# A minibinder for a Bacillota peptidase, change by change

A tyrosine sits in a loop of our target, the Peptidase M15A C-terminal domain-containing protein from Bacillota, with side chains from a 72-residue minibinder gathered around it. All structures and binding effects here come from computation rather than experiment.

Target sequence: MALKNFTPDEFKCYCGCGLDVCEKLKGFAQNLRDYFGWPLVISSGARCPPVNRAEGGVPDSCHLTGEAFDGYFPGHMNEAVMQHMADFAVGQGIGVIRYPNQLFCHFQVYPRNSITY

Starting binder: GIEVLAEDKARDIVTVEQDGRVAPAATSLLRDVLSLKKHKKRVARNVFRLFVQGEITEAQAQESVNLLRAAQ

Co-folded model of the target and the binder:
């Protein structure tokens, strides 16, 4: 799917292998961008096994299957914004983990048992 | 990529072109963007594009690049 506010490569694995994020999450990223009205930067999308290891990702990361992306709003991130992003994700049925020390959120197709948004 | 069209060393400003848009930028911002490696390089170039396109301010771009550099 061609998205209005994202480049095609933004969601793909950095290494160039072609692994991509699923359409459900690309749609969510556009919904998130439309709702907040700020540019959303995708800091990590799909990660093939070598890239996932290089990033310090867990062996069963949703990034490995294109079922996660990490993102943030440049210049707007704080605890209140991240909470609002998490609430929006939950309302759309999207799993979310907030990283307040690094000022980004992780979004995934499925909620995790140990972490809510 | 990012093309440098001109430099004003007295003001520490470069004129850059990216994806058909031209903008003045602090030399230090461009240097910080180009210093990033691996996956963070692509992210930083996307952040810089947003600035060149006028979607975020230079200060917002610098803040974002600083976070990427700290995560390296």
């Amino acid at each position: 799917m061609a998205l209005k506010n994202f480049t095609p490569d933004e969601f793909k694995c950095y290494c160039g292998c072609g692994l991509d994020v699923c359409e459900k999450l690309k749609g969510f990223a556009q919904n998130l961008r439309d709702y907040f009205g700020w540019p959303l930067v995708i800091s990590s999308g799909a990660r093939c096994p070598p890239v996932n290891r290089a990033e310090g990702g867990v062996p069963d990361s949703c990034h490995l299957t294109g079922e996660a992306f990490d993102g943030y709003f440049p210049g707007h991130m704080n605890e209140a914004v991240m909470q609002h992003m998490a609430d929006f994700a939950v309302g759309q049925g999207i799993g979310v983990i907030r990283y307040p020390n690094q000022l980004f959120c992780h979004f995934q197709v499925y909620p995790r048992n140990s972490i809510t948004y | 990529g990012i093309e440098v069209l001109a430099e004003d060393k007295a003001r520490d400003i470069v004129t850059v072109e990216q994806d058909g848009r031209v903008a003045p930028a602090a030399t230090s911002l461009l240097r910080d963007v180009l210093s990033l490696k691996k996956h963070k390089k692509r992210v930083a170039r996307n952040v810089f594009r947003l600035f060149v396109q006028g979607e975020i301010t230079e200060a917002q771009a610098q803040e974002s690049v600083n976070l990427l550099r700290a995560a390296q």

That tyrosine is Tyr14. The binder's second helix lies against it and the target's strand residues Val41 and Ser43, while the third helix meets the target's Tyr72, Gly75 and Leu103. Each mutant is made from the parent, the best binder so far, and its changes carry forward only if it improves on that parent.

## Arginine 42 to tyrosine, glutamine 60 to tyrosine

Q: Do these two tyrosines improve binding, or are they a liability?

A: They're a large predicted liability. In the parent, Arg42 on helix 2 rests against target Tyr14 and hydrogen-bonds to the target backbone at Asp9 and Lys12. Gln60 on helix 3 touches target Gly75. The mutant has no reliable placement, and neither change can be singled out.

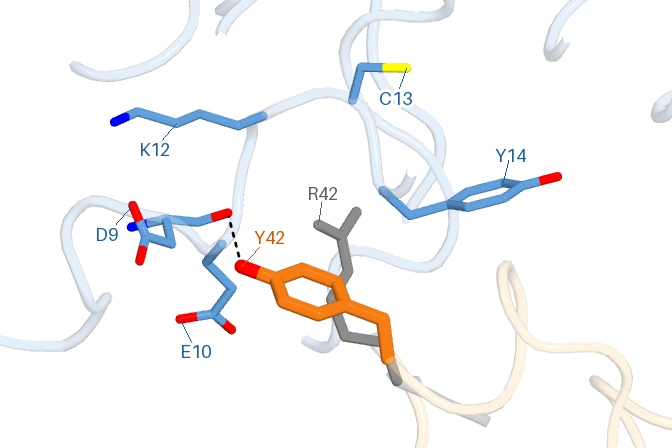
Arginine 42 to tyrosine, with the old side chain gray, the new one orange and target residues, including Asp9, Lys12 and Tyr14, blue. Only one of the repeated predictions is pictured each time, with dashes for its possible hydrogen bonds; the text follows the consensus of the predictions, so the two can differ.

## Lysine 38 to glutamine, serine 64 to alanine

Q: How's binding affected by this pair?

A: Very negatively, in the prediction. Lys38 on helix 2 normally leans on target Tyr14, and Ser64 on helix 3 hydrogen-bonds to target Tyr72. Losing the serine hydroxyl may matter, but the mutant's position is too uncertain to tell.

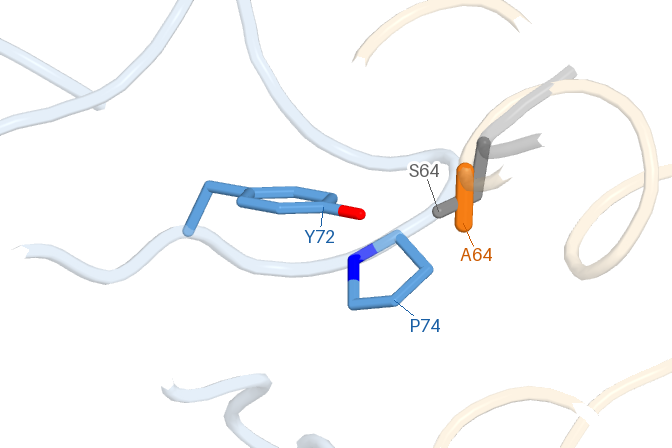
Serine 64 to alanine, beside target Tyr72 and Pro74.

## Glutamate 55 to leucine, leucine 67 to tyrosine

Q: Is this mutant expected to keep, gain or lose binding?

A: It's likely to lose a lot. The binder's loop residue Glu55 only grazes target Arg33 and Pro39, while Leu67 on helix 3 makes a hydrophobic contact with target Leu103. Tyrosine might be too bulky there, though no trustworthy complex emerges to show it.

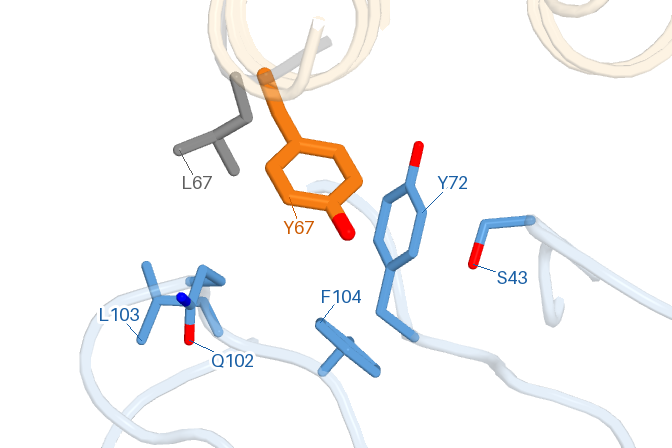
Leucine 67 to tyrosine, near target Tyr72, Gln102 and Leu103.

## Arginine 42 to isoleucine

Q: Does isoleucine here improve binding, or is it a liability?

A: Neither; it's predicted to be about neutral, so the parent stays. Ile42 gives up arginine's hydrogen bonds to the target backbone but still sits against Tyr14. This suggests that nonpolar contact with the ring can be enough at this position.

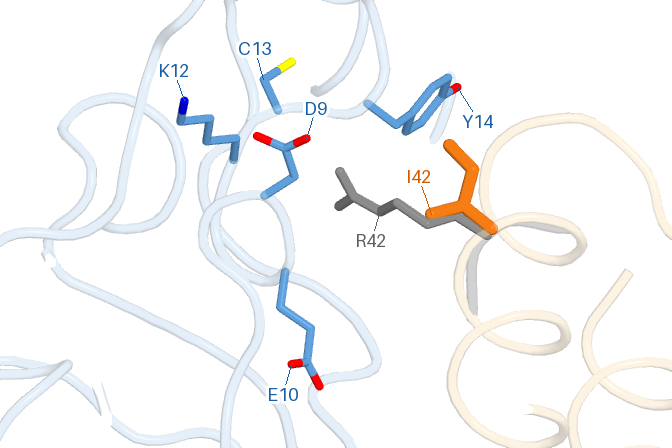
Arginine 42 to isoleucine, with target Asp9, Lys12 and Tyr14.

## Histidine 39 to tyrosine, leucine 68 to phenylalanine

Q: How's binding affected by these larger side chains?

A: Predicted binding falls sharply. On helix 2, Tyr39 keeps histidine's contacts with target Tyr14 and Glu55 but loses the hydrogen bond to the latter. On helix 3, Phe68 settles against target Tyr72, which leucine hardly reaches, and binder Gln60 picks up target Pro74. The added contact apparently cannot offset what the changes cost.

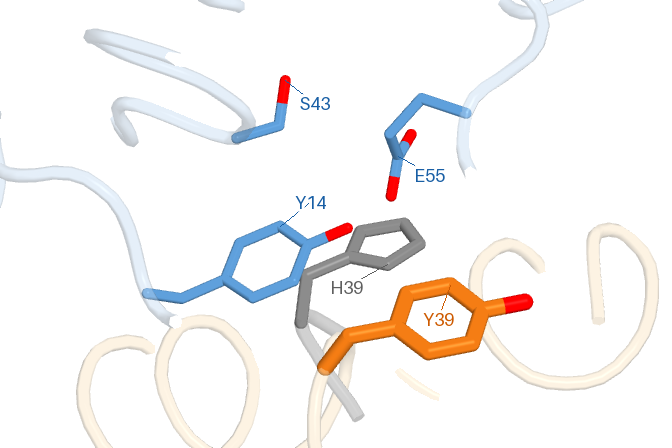
Histidine 39 to tyrosine, with target Tyr14, Ser43 and Glu55.

## Arginine 42 to tyrosine, glutamine 60 to phenylalanine

Q: Should we expect this mutant to keep, gain or lose binding?

A: Expect a heavy loss. Rigid rings replace the flexible polar side chains that meet target Tyr14 and Gly75. They may be hard to accommodate, but without a dependable bound structure the cause stays open.

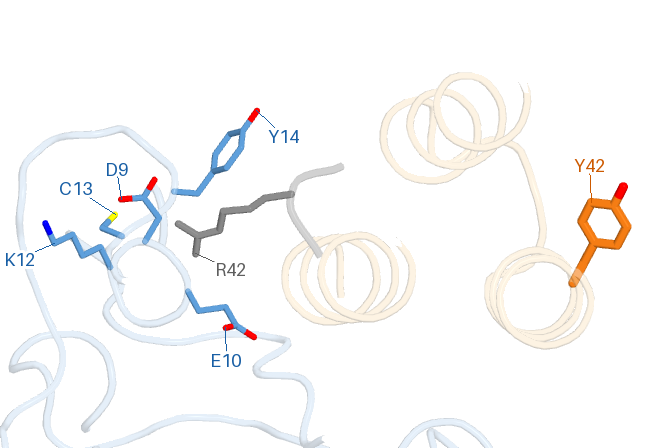
Arginine 42 to tyrosine, laid onto the parent's pose near target Asp9, Lys12 and Tyr14.

## Arginine 49 to tyrosine

Q: Does this change help binding, or is it a liability?

A: It's a predicted liability. Arg49 on helix 2 just brushes target Thr7, and Tyr49 finds no lasting partner. A helical turn away, binder Asn46 loses its packing against target Glu10, so the effect may be indirect.

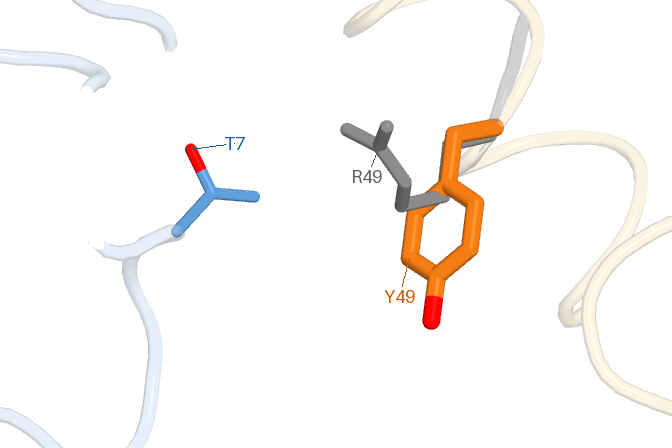
Arginine 49 to tyrosine, near target Thr7.

## Glutamine 60 to glutamate

Q: How's binding affected by a negative charge here?

A: Positively, by the prediction, and this mutant becomes the parent. Glu60 is nearly the same shape as glutamine and lies against the same target residue, Gly75, while binder Asn46 eases away from target Glu10. The charge may suit its surroundings, but the contacts don't explain the gain.

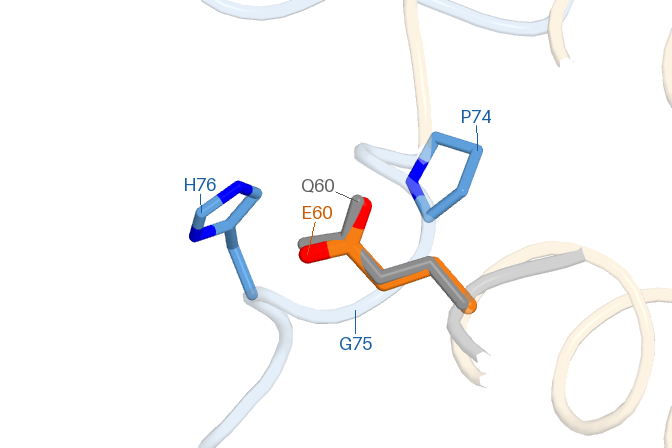
Glutamine 60 to glutamate, beside target Pro74, Gly75 and His76.

## Histidine 39 to valine, asparagine 46 to serine

Q: Are these smaller residues expected to keep, gain or lose binding?

A: They're likely to lose a great deal. Val39 still meets target Tyr14 but not target Glu55, and Ser46, like asparagine, only skims target Glu10. A new salt bridge from the binder's own Glu55 to target Arg33 doesn't rescue the mutant. Valine's poor helix-forming tendency could contribute.

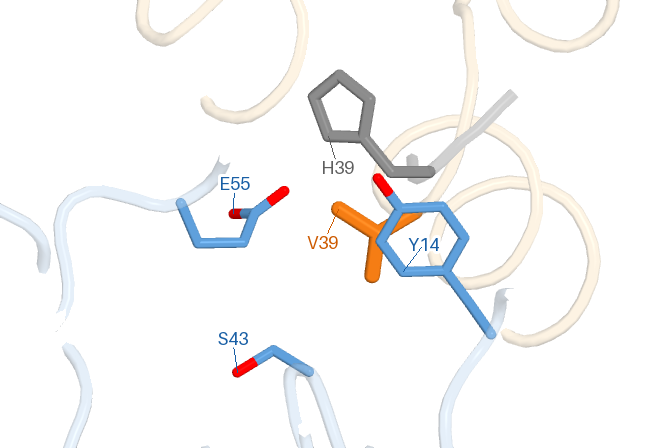
Histidine 39 to valine, with target Tyr14, Ser43 and Glu55.

## Valine 43 to phenylalanine, glutamate 60 to aspartate

Q: Does this pair improve binding, or is it a liability?

A: It's a severe liability as modelled. The parent's small Val43, on helix 2, fits against target Ser43, and Glu60 reaches target Gly75. One side chain grows, the other shortens, and the binder no longer docks convincingly. Either change could be responsible.

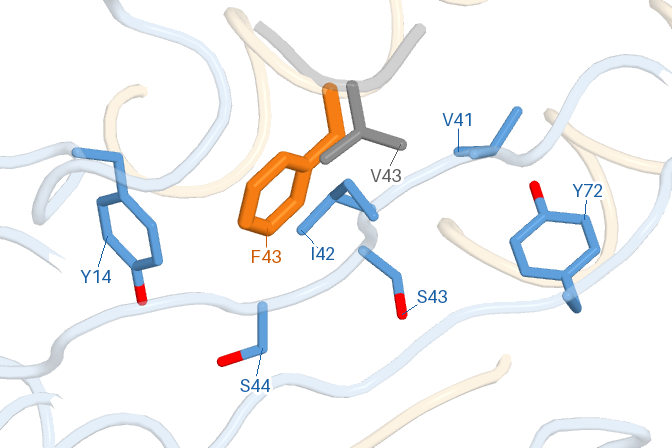
Valine 43 to phenylalanine, among target Tyr14, Val41, Ser43 and Tyr72.

## Valine 43 to tyrosine

Q: How's binding affected by a ring at this position alone?

A: Very negatively, according to the computation. Again there is no credible docked arrangement, this time from a single change. The space where valine meets target Ser43 is probably too tight for an aromatic ring.

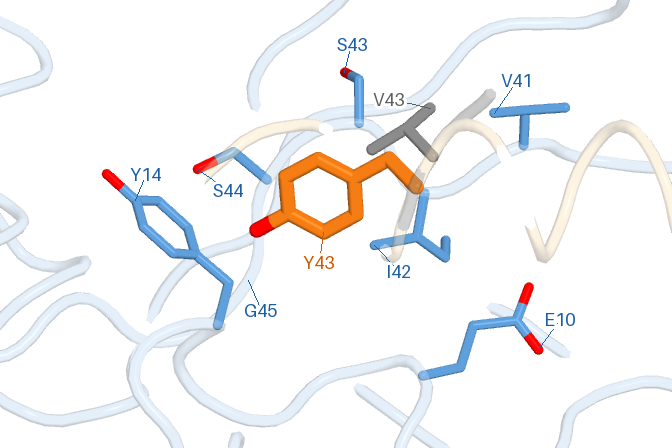
Valine 43 to tyrosine, with target Tyr14, Val41 and Ser43.

## Leucine 67 to isoleucine

Q: Is this close substitution expected to keep, gain or lose binding?

A: It's likely to lose binding. Both isomers touch target Leu103, so the contacts offer no clear reason. Isoleucine branches nearer the backbone, which may fit helix 3 or the target's leucine less comfortably.

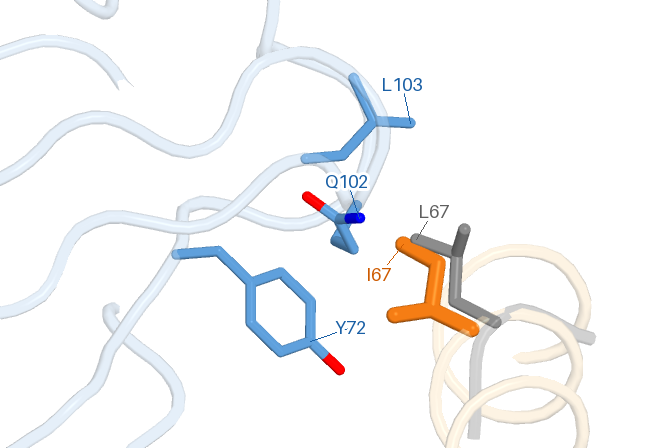
Leucine 67 to isoleucine, near target Tyr72, Gln102 and Leu103.

## Arginine 42 to phenylalanine

Q: Does phenylalanine improve binding, or is it a liability?

A: It's a major predicted liability. Phe42 keeps contact with target Tyr14 and drops the backbone hydrogen bonds to Asp9 and Lys12. Isoleucine drops those too, with little effect in the earlier parent, so the ring's bulk or rigidity is the likelier problem.

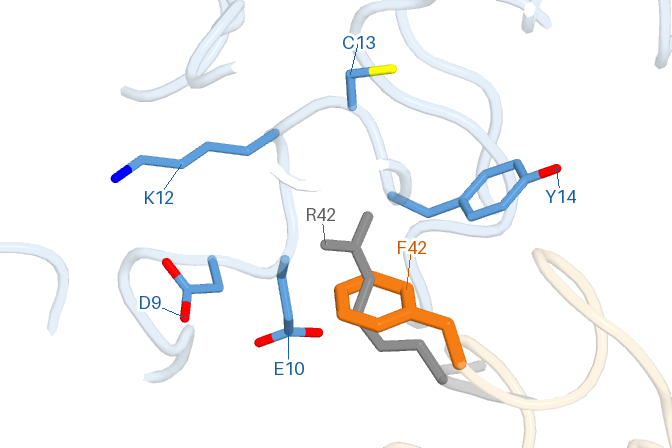
Arginine 42 to phenylalanine, with target Asp9, Lys12 and Tyr14.

## Glutamate 63 to tyrosine

Q: How's binding affected by this change on helix 3?

A: Computed binding is far worse. Glu63 hydrogen-bonds to the backbone of target Gly75 in the starting design but only grazes it in this parent. Tyr63 lies against target Leu103 instead. That new contact doesn't explain the drop, which could reflect lost charge or added bulk.

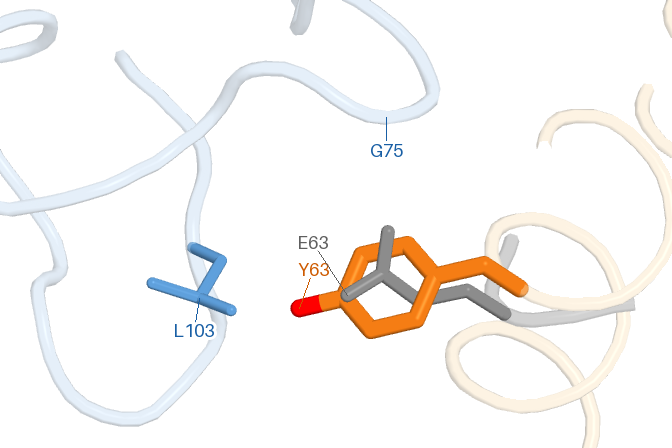
Glutamate 63 to tyrosine, with target Gly75 and Leu103.

## Histidine 39 to glycine, arginine 42 to methionine

Q: Is this mutant expected to keep, gain or lose binding?

A: It's likely to gain, and both changes join Glu60 in the new parent. Gly39 gives up histidine's contact with target Glu55 and scarcely reaches Tyr14. Met42 loses arginine's hydrogen bonds but stays against that tyrosine. Methionine's flexible, sulfur-containing chain generally suits aromatic rings, and glycine may make room, but neither change is tested alone.

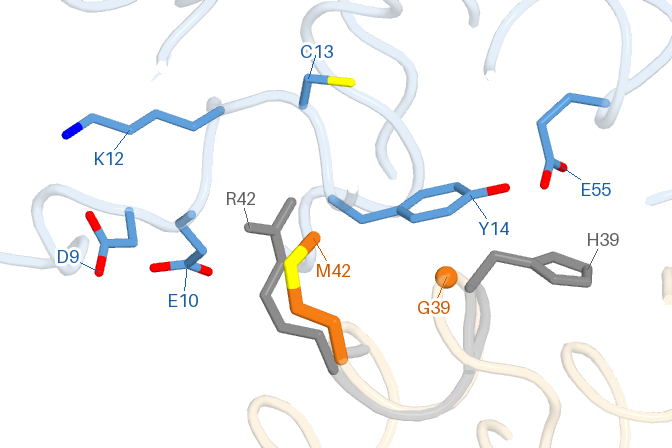
Arginine 42 to methionine and histidine 39 to glycine, with target Asp9, Lys12, Tyr14 and Glu55.

## Valine 43 to isoleucine

Q: Does one extra carbon improve binding, or is it a liability?

A: It's a large liability in the prediction. Ile43 still meets target Ser43, but binder Lys38 comes off target Tyr14 and binder Leu67 comes off target Leu103. With contacts lost on both helices, the larger side chain may be acting as a wedge.

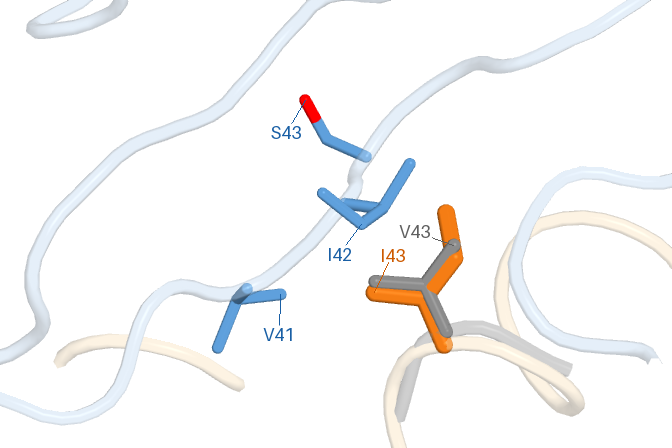
Valine 43 to isoleucine, beside target Val41, Ile42 and Ser43.

## Valine 47 to alanine, leucine 68 to glutamate

Q: How's binding affected by these two changes?

A: Very negatively, as modelled. On helix 2, Ala47 loses most of valine's hydrophobic contact with target Val41. Glu68 gains a hydrogen bond to target Tyr72, while binder Leu67 and Glu60 add contacts with Tyr72 and Pro74, respectively. The lost packing, or the cost of drawing a charge out of water, may outweigh these gains.

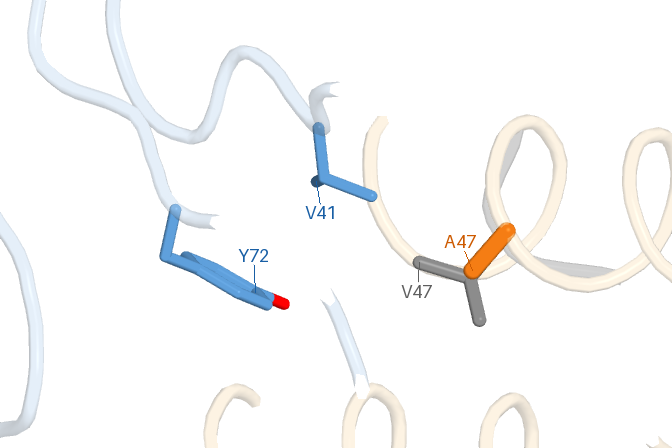
Valine 47 to alanine, with target Val41 and Tyr72.

## Arginine 49 to valine, isoleucine 56 to leucine

Q: Should we expect this pair to keep, gain or lose binding?

A: Expect a steep loss. Val49 lacks arginine's faint contact with target Thr7. In the binder's loop, Leu56 touches target Pro39 and Pro74, as isoleucine does. Binder Ser64 gains target Pro74 while Glu60 leaves target Gly75, hinting that helix 3 shifts, though either change could cause that.

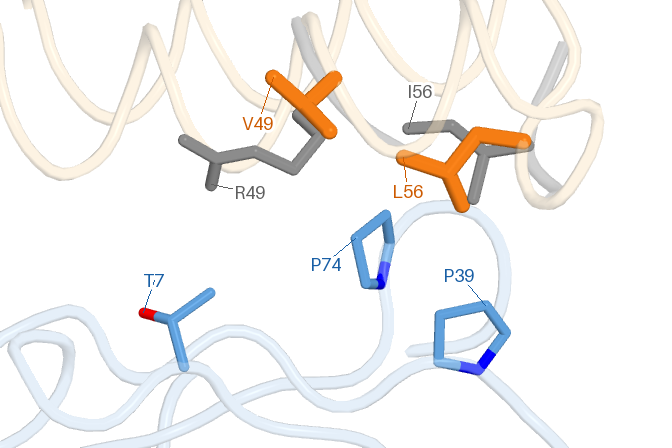
Isoleucine 56 to leucine and arginine 49 to valine, with target Thr7, Pro39 and Pro74.

## Glutamate 63 to serine, leucine 67 to alanine

Q: Does trimming these side chains improve binding, or is it a liability?

A: It's a predicted liability. Ser63 loses a light touch on target Gly75 and Ala67 no longer reaches target Leu103, although binder Arg49 gains a salt bridge with target Glu10. The missing leucine contact is a plausible cause, but it isn't isolated here.

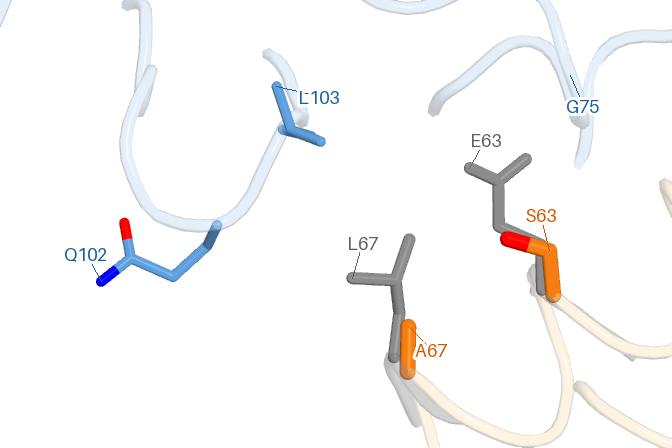
Leucine 67 to alanine and glutamate 63 to serine, with target Gly75, Gln102 and Leu103.

## What this target wants from a binder

The best design overall combines glutamine 60 to glutamate, histidine 39 to glycine and arginine 42 to methionine. Its predicted binding is far better than the starting binder's, and its interface is modelled with confidence.

Final binder: GIEVLAEDKARDIVTVEQDGRVAPAATSLLRDVLSLKKGKKMVARNVFRLFVQGEITEAEAQESVNLLRAAQ

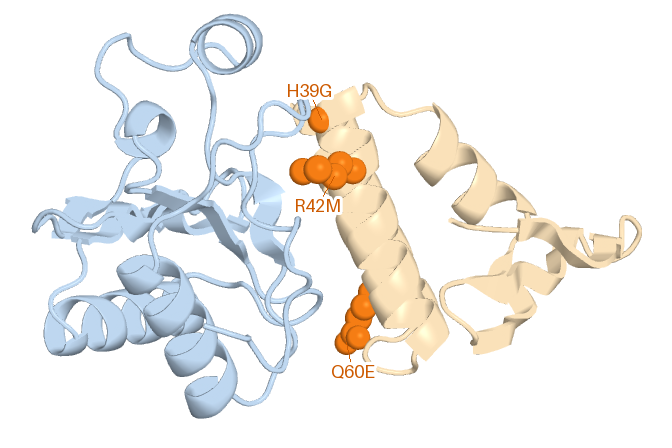
The final complex, with the target pale blue, the binder pale orange and side chains that differ from the start as orange spheres.

At target Tyr14, the predictions favor long, flexible side chains, Lys38 and Met42, with the methionine accompanied by Gly39. Hydrogen bonds from position 42 appear dispensable. Nearby, binder Lys40 forms a salt bridge with target Glu55 in the final design, though its contribution is untested.

Along the target's strands, the predictions favor closely sized aliphatic residues. Val43 against target Ser43 is the clearest case, since even isoleucine fares badly. Leu67 suits target Leu103 better than its isomer does. The case for Val47 on target Val41, and for Ser64's hydrogen bond to target Tyr72, rests on paired changes only.

At the target's other loops, hydrophobic Leu50 and Ile56 cover Pro39, with Ile56 also reaching Pro74, and glutamate is preferred to glutamine at binder position 60, beside Gly75.

Above all, the predictions argue against new aromatic residues: every mutant that introduces tyrosine or phenylalanine does worse, even when it gains contacts. They also discourage enlarging Val43 and, less certainly, cutting Val47 or Leu67 back to alanine.